A protein surface that mixes charged, polar and aromatic side chains poses a problem of exchange. A binder gains by covering the nonpolar groups, but it must compensate the polar ones for the water it displaces. Here that surface belongs to a polyketide cyclase from Pseudomonadota, and the binder is a nanobody (VHH), with binding loops CDR1, CDR2 and CDR3 on a supporting framework. All structures and binding outcomes below are computed, and none comes from an experiment.

Target sequence: MKTSQLTAKTLSAAALAAAMISSPALAQTAMTSDAARQLVEPFYSMLTQPGTKDVRAIAEKFLTPEWKSYSDDTNFKGREAFINQVMGFGKLIPDLKWEIREVMVAGDRVVVRSTFSGTPQGPMFGMPTNGKSFQAMAIDIHTLQNGKSVAVYHIEDWASALRQLSVK

Starting nanobody: QVQLVQSGGGLVQAGGSLRLSCAASVRLSSIFIMGWYRQAPGKQRELVADINSFGDKNYADSGKGRFTISRDNAKNTVYLQMNRLKPEDTAVYYCHADYFRGSLRTAWGQGTQVTVSS

Structure prediction before any mutation:
């Protein structure tokens, strides 16, 4: 099917009077970056100071039950494991902050570039952190369906974070 | 890539016990969360239990009170002790880990069949 079906532009009452009822197939308006940012905001809210929030409630509202978080093309974890991971990061890094820097939309995908930062209160990934703070970049590619995330592909610059933390 | 090698499993009568093991190719101190999912025929893969690097344990309701997850850092191995097994526990059990190697990554074990006969 080449186009659409029915589009609805048209329409201002007055002008078109006679013209018609050419209903263009209702073109779904592409989501703007601002709308996409608002839609994905709960994901970053639960990643910011997770110990101060009901992470499970936020995750269950925004993530589908079958949600998958991909660390590469084949390896993933589900929503429950993600919730536990976030709560664990909240214990390790009580001041964790995850700030959206830019949002791009491509069809049903929303790409988010963010900055995350914090001060770990103990070893991270088996490495000492020396009471230092870090700031690093992350990228997430969310697949959205009906206003919820059904999947994410993600990467975080943990190498940079660990390097910053290793300085005494 | 981290390799997760599973052992244990098999056929057991209802009421019986099994212990699953999952050995990692890297030190558990570099593994941030590790545990098991299971998948029964015609169903989606679901969490059973996991343990994070702080020792916090999480159990799905279906196994709570019957299953115990533990880790042995010296052997780079995580165990799932499953007691009072029921036919509805029949599934393929998959070990799962989130770990750091240049970036944060996820790995799955090969799967092991658990069959509980009534």
């Amino acid at each position: 099917m080449k186009t659409s079906q029915l589009t609805a532009k048209t329409l201002s009452a007055a002008a078109l009077a006679a013209a018609m009822i050419s209903s263009p197939a209702l073109a779904q308006t592409a989501m703007t970056s601002d709308a996409a940012r608002q839609l994905v905001e709960p994901f970053y809210s639960m990643l910011t100071q997770p110990g101060t929030k009901d992470v499970r409630a936020i995750a269950e509202k925004f993530l589908t039950p079958e949600w998958k978080s991909y660390s590469d093309d084949t390896n993933f974890k589900g929503r429950e494991a993600f919730i536990n991971q976030v709560m664990g990061f909240g214990k390790l890094i009580p001041d964790l902050k995850w700030e959206i820097r830019e949002v791009m939309v491509a069809g049903d995908r929303v790409v988010v570039r963010s900055t995350f930062s914090g001060t770990p209160q103990g070893p991270m990934f088996g490495m000492p952190t020396n009471g230092k703070s870090f700031q690093a970049m992350a990228i997430d590619i969310h697949t959205l369906q009906n206003g919820k995330s059904v999947a994410v592909y993600h990467i975080e610059d943990w190498a940079s974070a660990l390097r910053q933390l290793s300085v005494k | 890539q981290v390799q997760l090698v599973q052992s244990g499993g098999g056929l057991v009568q209802a009421g019986g016990s099994l212990r699953l093991s999952c050995a990692a190719s890297v030190r558990l101190s570099s593994i941030f969360i590790m545990g098991w999912y299971r998948q029964a025929p015609g169903k989606q893969r679901e969490l059973v239990a996991d343990i994070n690097s702080f020792g916090d344990k999480n159990y799905a309701d279906s196994g709570k009170g019957r299953f115990t997850i533990s880790r042995d850092n010296a052997k780079n191995t995580v165990y799932l002790q499953m007691n009072r097994l029921k036919p509805e526990d029949t599934a393929v059990y998959y070990c799962h880990a989130d770990y750091f190697r240049g970036s944060l990554r996820t790995a799955w074990g090969q799967g092991t069949q658990v069959t509980v006969s009534s």

Residues are numbered sequentially along each chain, without an antibody numbering scheme. Every change is made in the binder, and each variant is built from and compared with the best design so far.

## T106R

Replacing threonine 106 in CDR3 with arginine gives a variant that is predicted to bind worse. A small, neutral side chain becomes long and positively charged. Neither the starting design nor the variant can be placed reliably on the target, so no particular contact explains the result.

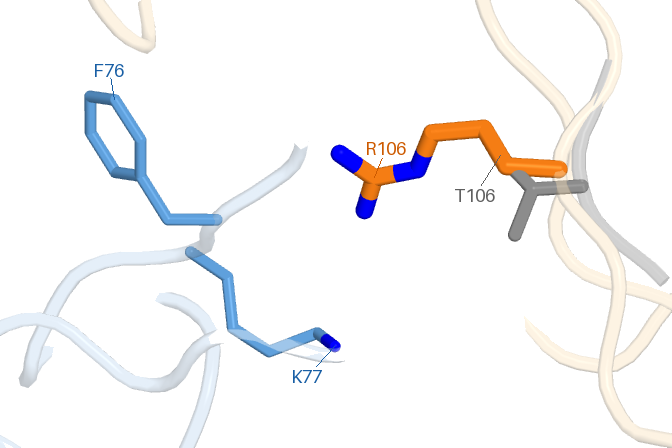
T106R with the old binder laid onto the new pose, showing the old side chain in gray, the new one in orange, and target residues F76 and K77 in blue. In every panel, a dashed line is a polar contact in that particular model; only those that persist from model to model count as bonds in the text.

## F100E

With F100E, also in CDR3, the nanobody is predicted to bind worse than the starting design. Glutamate replaces an aromatic ring with a charge that is costly to bury. That may matter here, although the binding geometry is too uncertain to tell.

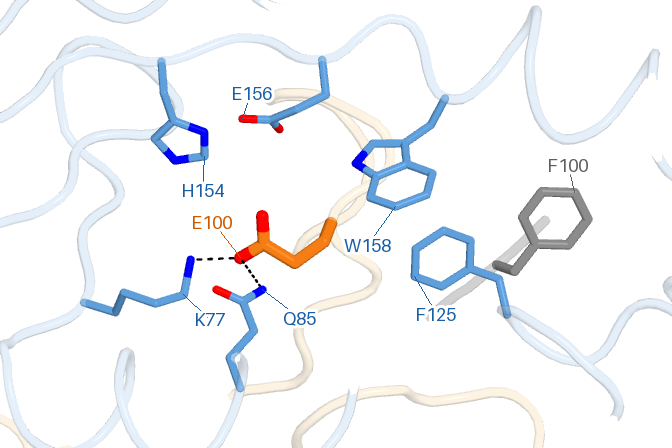
F100E with the old binder laid onto the new pose, among target residues including K77, F125, E156 and W158.

## F100H

Histidine at the same position, F100H, also worsens predicted binding. It retains a flat ring but is smaller and more polar than phenylalanine. A ring alone therefore seems insufficient, though there are no dependable contacts to support the inference.

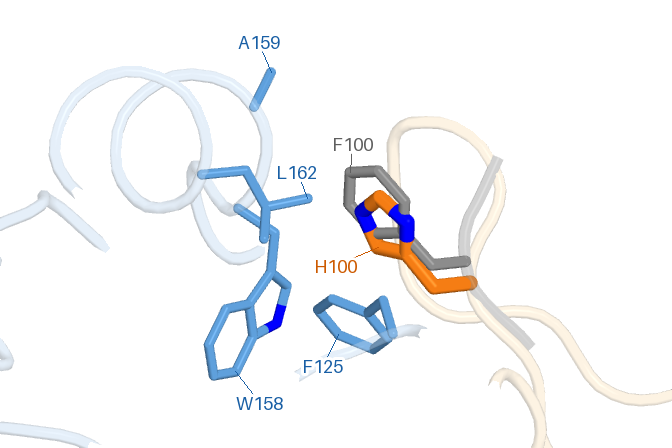
F100H beside target residues F125, W158, A159 and L162.

## F100G

F100G removes the side chain altogether, and the variant is predicted to bind worse. Its placement is again unresolved. Glutamate, histidine and glycine all give up hydrophobic surface, which suggests that this is what F100 supplies. The phenylalanine stays.

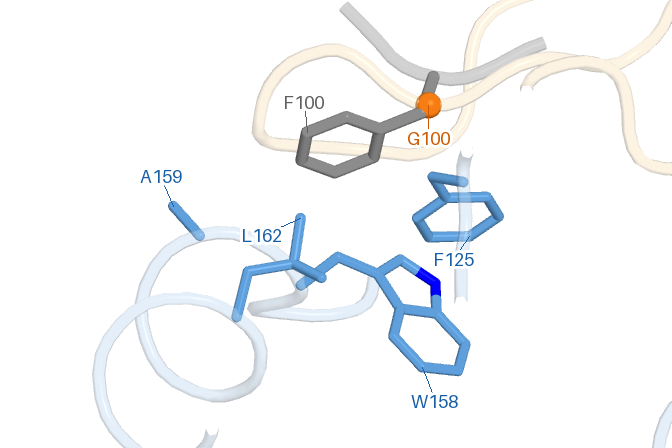
F100G with target residues F125, W158, A159 and L162.

## N58K and D98F

This variant combines N58K in CDR2 with D98F in CDR3 and is predicted to bind worse. One change adds a positive charge, while the other trades a negative charge for a bulky ring. Their effects cannot be separated, and no trustworthy model of the complex offers an explanation. Neither is kept.

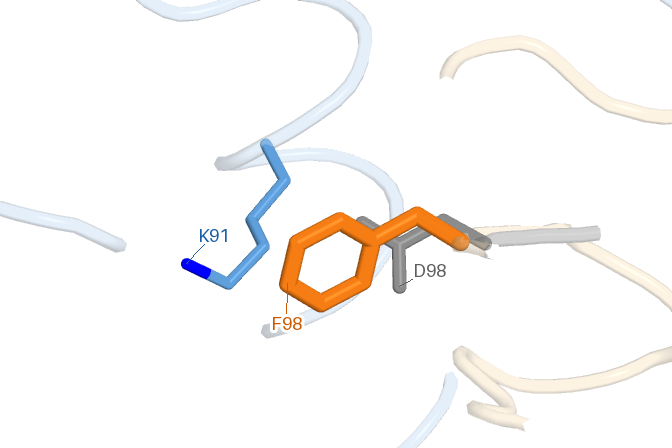
D98F and target residue K91, with the old binder laid onto the new pose.

## T106G

Glycine at CDR3 position 106, T106G, is predicted to weaken binding. Losing the branched threonine removes potential contact surface and allows the backbone more freedom. Either could be costly, but the binder's position remains uncertain, and the starting design is still the best so far.

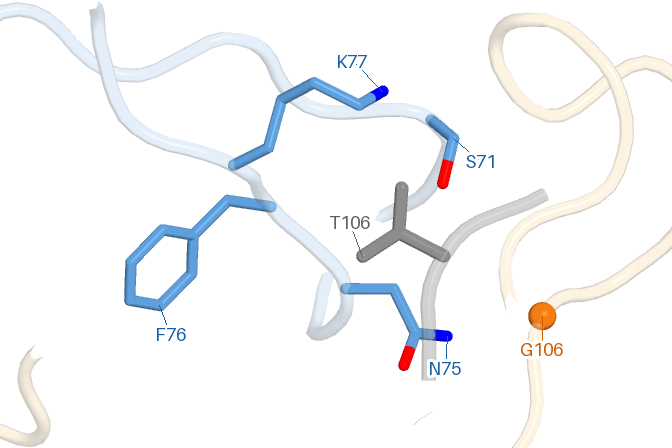
T106G near target residues S71, N75, F76 and K77.

## T106I

With isoleucine at this position, T106I, the variant is predicted to bind better. The nanobody now adopts a well-defined position in the model, with I106 resting against target N75 and F76. Isoleucine branches next to the backbone, as threonine does, but carries an ethyl group in place of the hydroxyl. The added hydrocarbon plausibly suits the neighboring phenylalanine, offering a compact nonpolar surface that neither arginine nor glycine provides. T106I is carried forward.

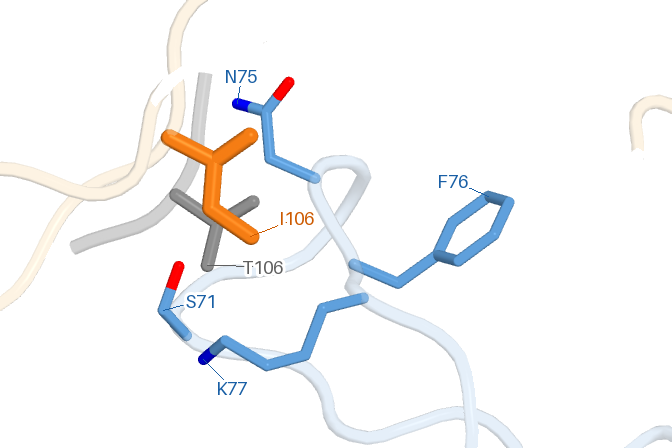
T106I near target residues S71, N75, F76 and K77.

## I33N

Adding I33N in CDR1 gives a variant that is predicted to bind better than T106I alone. I33 lies against target N84 and Q85, whereas N33 touches only Q85. An amide may be a more suitable neighbor for these polar helix residues than a hydrocarbon.

Contacts also appear elsewhere: binder D50 meets target A81, and binder H96 lies against target K77 while hydrogen bonding to the backbone of F76. The benefit may thus come partly from how the whole nanobody settles. The best design so far now carries T106I and I33N.

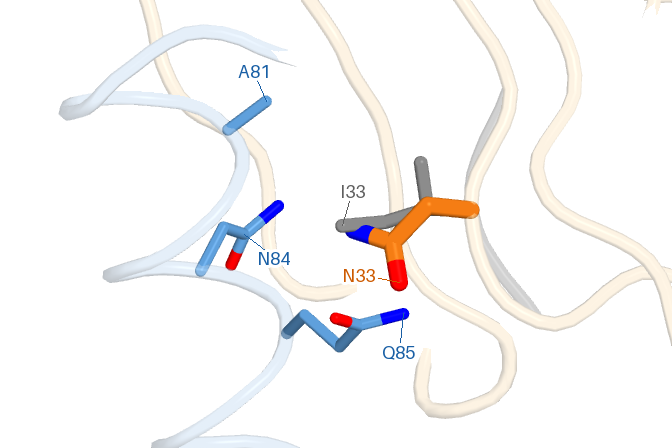
I33N beside target residues A81, N84 and Q85.

## I106E

The CDR3 change I106E is predicted to make binding worse. In the best design so far, I106 fits against target S71, N75, F76 and K77. Glutamate stays in contact with F76 and K77, forming a hydrogen bond to S71 and a salt bridge with K77, but it leaves N75.

Elsewhere, binder F32 reaches target F125, while binder N33 and D50 lose their packing with target Q85 and A81, and binder W108 loses its hydrogen bond to target N75. The new polar interactions probably fail to repay these losses and the cost of stripping water from a carboxylate. I106 is retained.

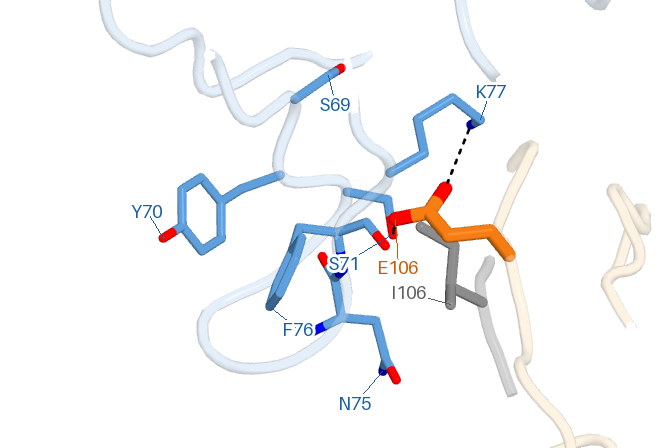
I106E among target residues S69, Y70, S71, N75, F76 and K77.

## D56V

With D56V in CDR2, the variant is predicted to bind far worse. D56 forms a salt bridge with target K91, and its backbone hydrogen bonds to target N84. Valine has no charge to pair with the lysine, and the variant no longer has a reliable binding orientation. The aspartate appears to help anchor this loop.

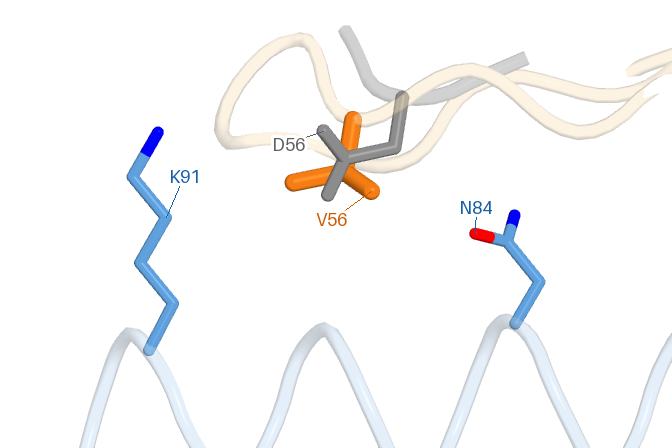
D56V with target residues N84 and K91.

## D56Q

Glutamine at the same position, D56Q, also leaves predicted binding far worse. This time the backbone hydrogen bond to target N84 survives, Q56 still touches target K91, and binder F32 gains contact with target F125. What disappears is the salt bridge. Since a polar and a nonpolar replacement both fare badly, the negative charge is the likely requirement, and D56 stays.

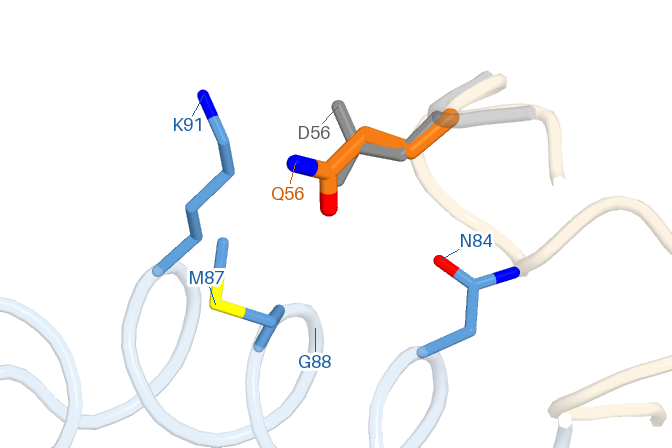
D56Q with target residues N84, M87, G88 and K91.

## D98G

The variant carrying D98G in CDR3 is predicted to bind far worse. The D98 carboxylate pairs with target K77 and accepts a hydrogen bond from target Q85, linking a strand of the target to a helix. Glycine can do neither, and the modelled complex becomes uncertain. Loss of these interactions is the simplest explanation, although a more flexible loop may contribute.

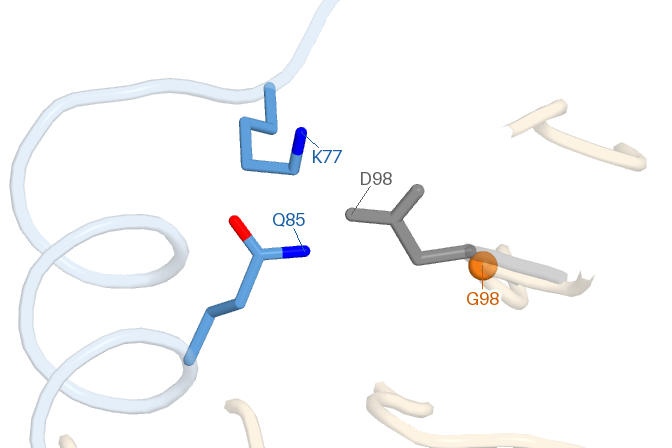
D98G beside target residues K77 and Q85.

## S30G

Changing serine to glycine in CDR1, S30G, makes predicted binding far worse. Both residues only graze target F125, so the contacts do not explain the size of the effect. Glycine might loosen the loop, whose neighboring S29 makes a backbone hydrogen bond with target G126, but this is conjecture. S30 is kept.

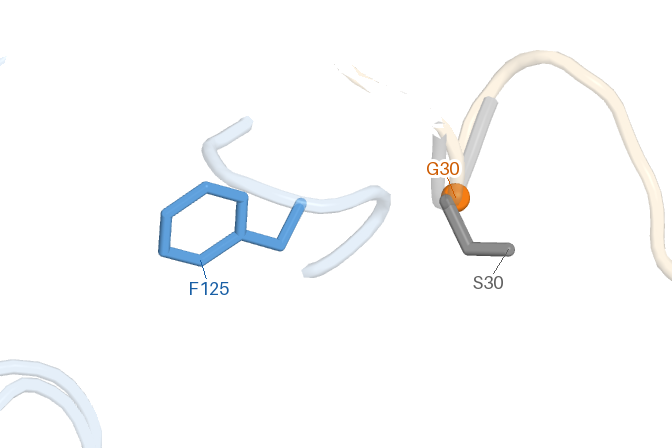
S30G and target residue F125.

## F32Y and L104F

Together, F32Y in CDR1 and L104F in CDR3 give a variant that is predicted to bind far worse. F32 lies against target Q85, G88 and F89; tyrosine keeps Q85 but exchanges the others for F125. At position 104, phenylalanine retains leucine's contacts with target F125 and W158 and adds H154.

Binder N33 trades its packing against target Q85 for a hydrogen bond to N84, and binder S29 and Y37 lose their hydrogen bonds to the backbones of target G126 and G78. The larger side chains may push the interface out of register, though neither change can be blamed individually. Both are dropped.

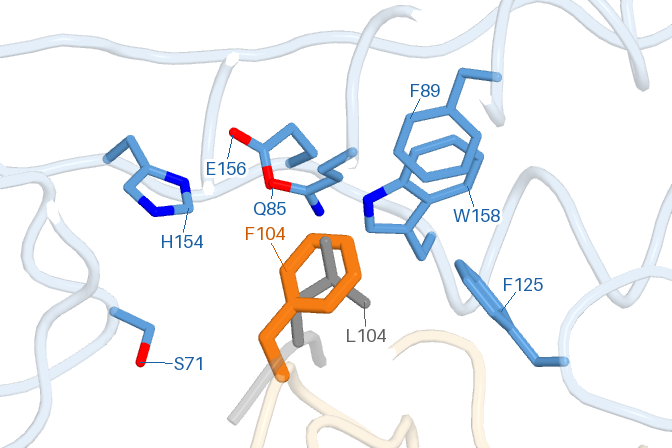
L104F among target residues including F89, F125, H154 and W158.

## N58F and L104M

Together, N58F in CDR2 and L104M in CDR3 give a variant that is predicted to bind far better. N58 hydrogen bonds to target R56 and the backbone of E80 and touches N84, whereas F58 simply rests against E80. M104 contacts target F125 and W158, as leucine does.

Binder F32 gains contact with target F125, and binder F100 with target A159. In exchange, target N84 loses packing with binder D50 and a hydrogen bond with binder N52, and binder I106 parts from target K77.

The new ring may cover the nonpolar portion of the glutamate, and flexible methionine may adapt well to its aromatic neighbors. Improved packing could then outweigh the lost hydrogen bonds, but the credit cannot be divided between the changes. Both join the best design so far.

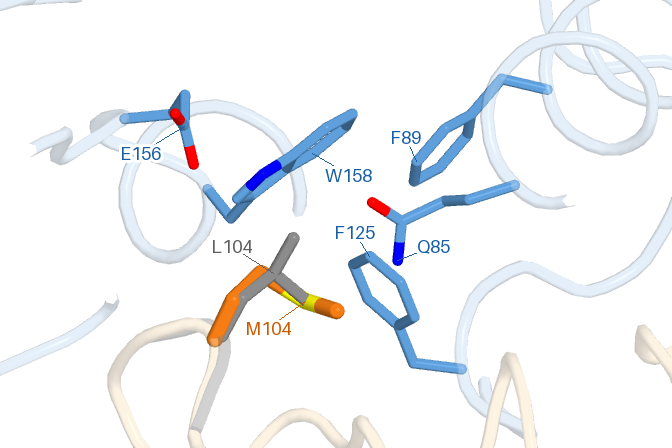
L104M among target residues Q85, F89, F125, E156 and W158.

## N33S

With N33S in CDR1, the nanobody is predicted to bind worse. N33 reaches target Q85, while the shorter serine makes no lasting contact with the target. Added packing between binder D98 and target K77 evidently does not compensate. Taken with I33N, this suggests that the position needs sufficient reach as well as polarity, and N33 stays.

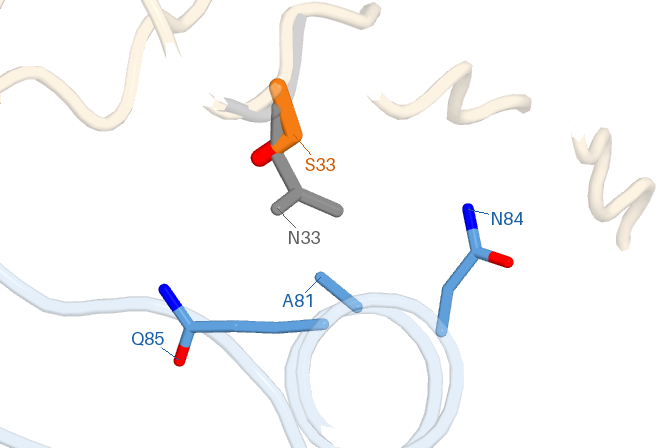
N33S beside target residues A81, N84 and Q85.

## I51N

The CDR2 change I51N leaves predicted binding essentially unchanged. Isoleucine and asparagine both make only marginal contact with target N84, which may explain why so different a side chain is tolerated. Binder D56 gains packing against target K91 without evident benefit, and the change is not adopted.

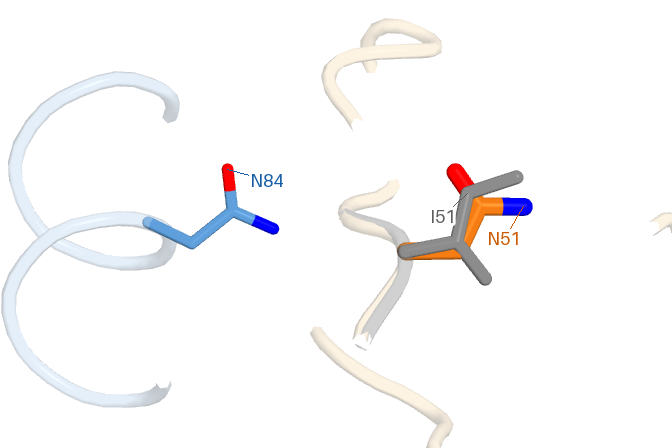
I51N and target residue N84.

## The resulting design

The best design overall carries I33N, N58F, L104M and T106I. It is predicted to bind far better than the starting nanobody, and its interface is modelled with confidence.

Final sequence: QVQLVQSGGGLVQAGGSLRLSCAASVRLSSIFNMGWYRQAPGKQRELVADINSFGDKFYADSGKGRFTISRDNAKNTVYLQMNRLKPEDTAVYYCHADYFRGSMRIAWGQGTQVTVSS

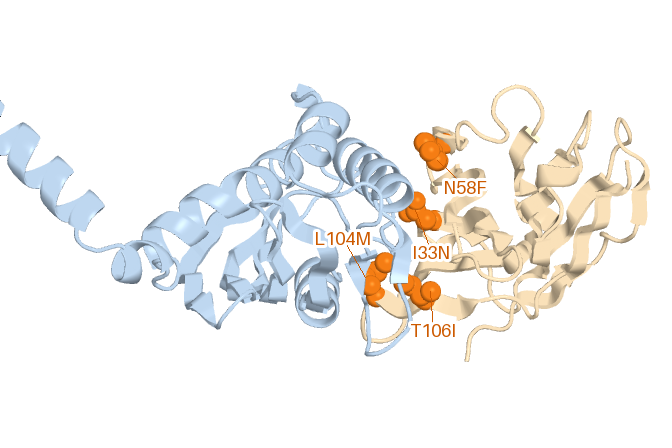
The final complex, with the target in pale blue, the binder in pale orange, and side chains that differ from the start as orange spheres.

The predictions favor hydrophobic side chains over the target's aromatic regions. Binder F100 covers target F125, W158, A159 and L162, with binder M104 alongside. Binder F32 spans target Q85, G88, F89 and F125, and binder F54 lies against target G88, K91 and L92. Near target F76, position 106 does best with a branched hydrocarbon, accompanied by framework W108. An aromatic residue at 58 and a flexible nonpolar one at 104 are favored as a pair.

Among the polar contacts, the predictions favor negative charges at binder positions 56 and 98, facing target K91 and K77, and an amide at 33 that reaches target Q85. Binder D50 and N52 hydrogen bond with target N84, while binder S29, Y37 and H96 engage the target backbone, although none of these is varied directly.

The changes to avoid, according to the predictions, are neutralizing the aspartate at 56 or 98, placing a charge at 100 or 106, shortening residue 33, enlarging 32 and 104 together, and introducing glycine at 30, 98, 100 or 106. Overall, the modelled site favors close nonpolar packing with its salt bridges left intact.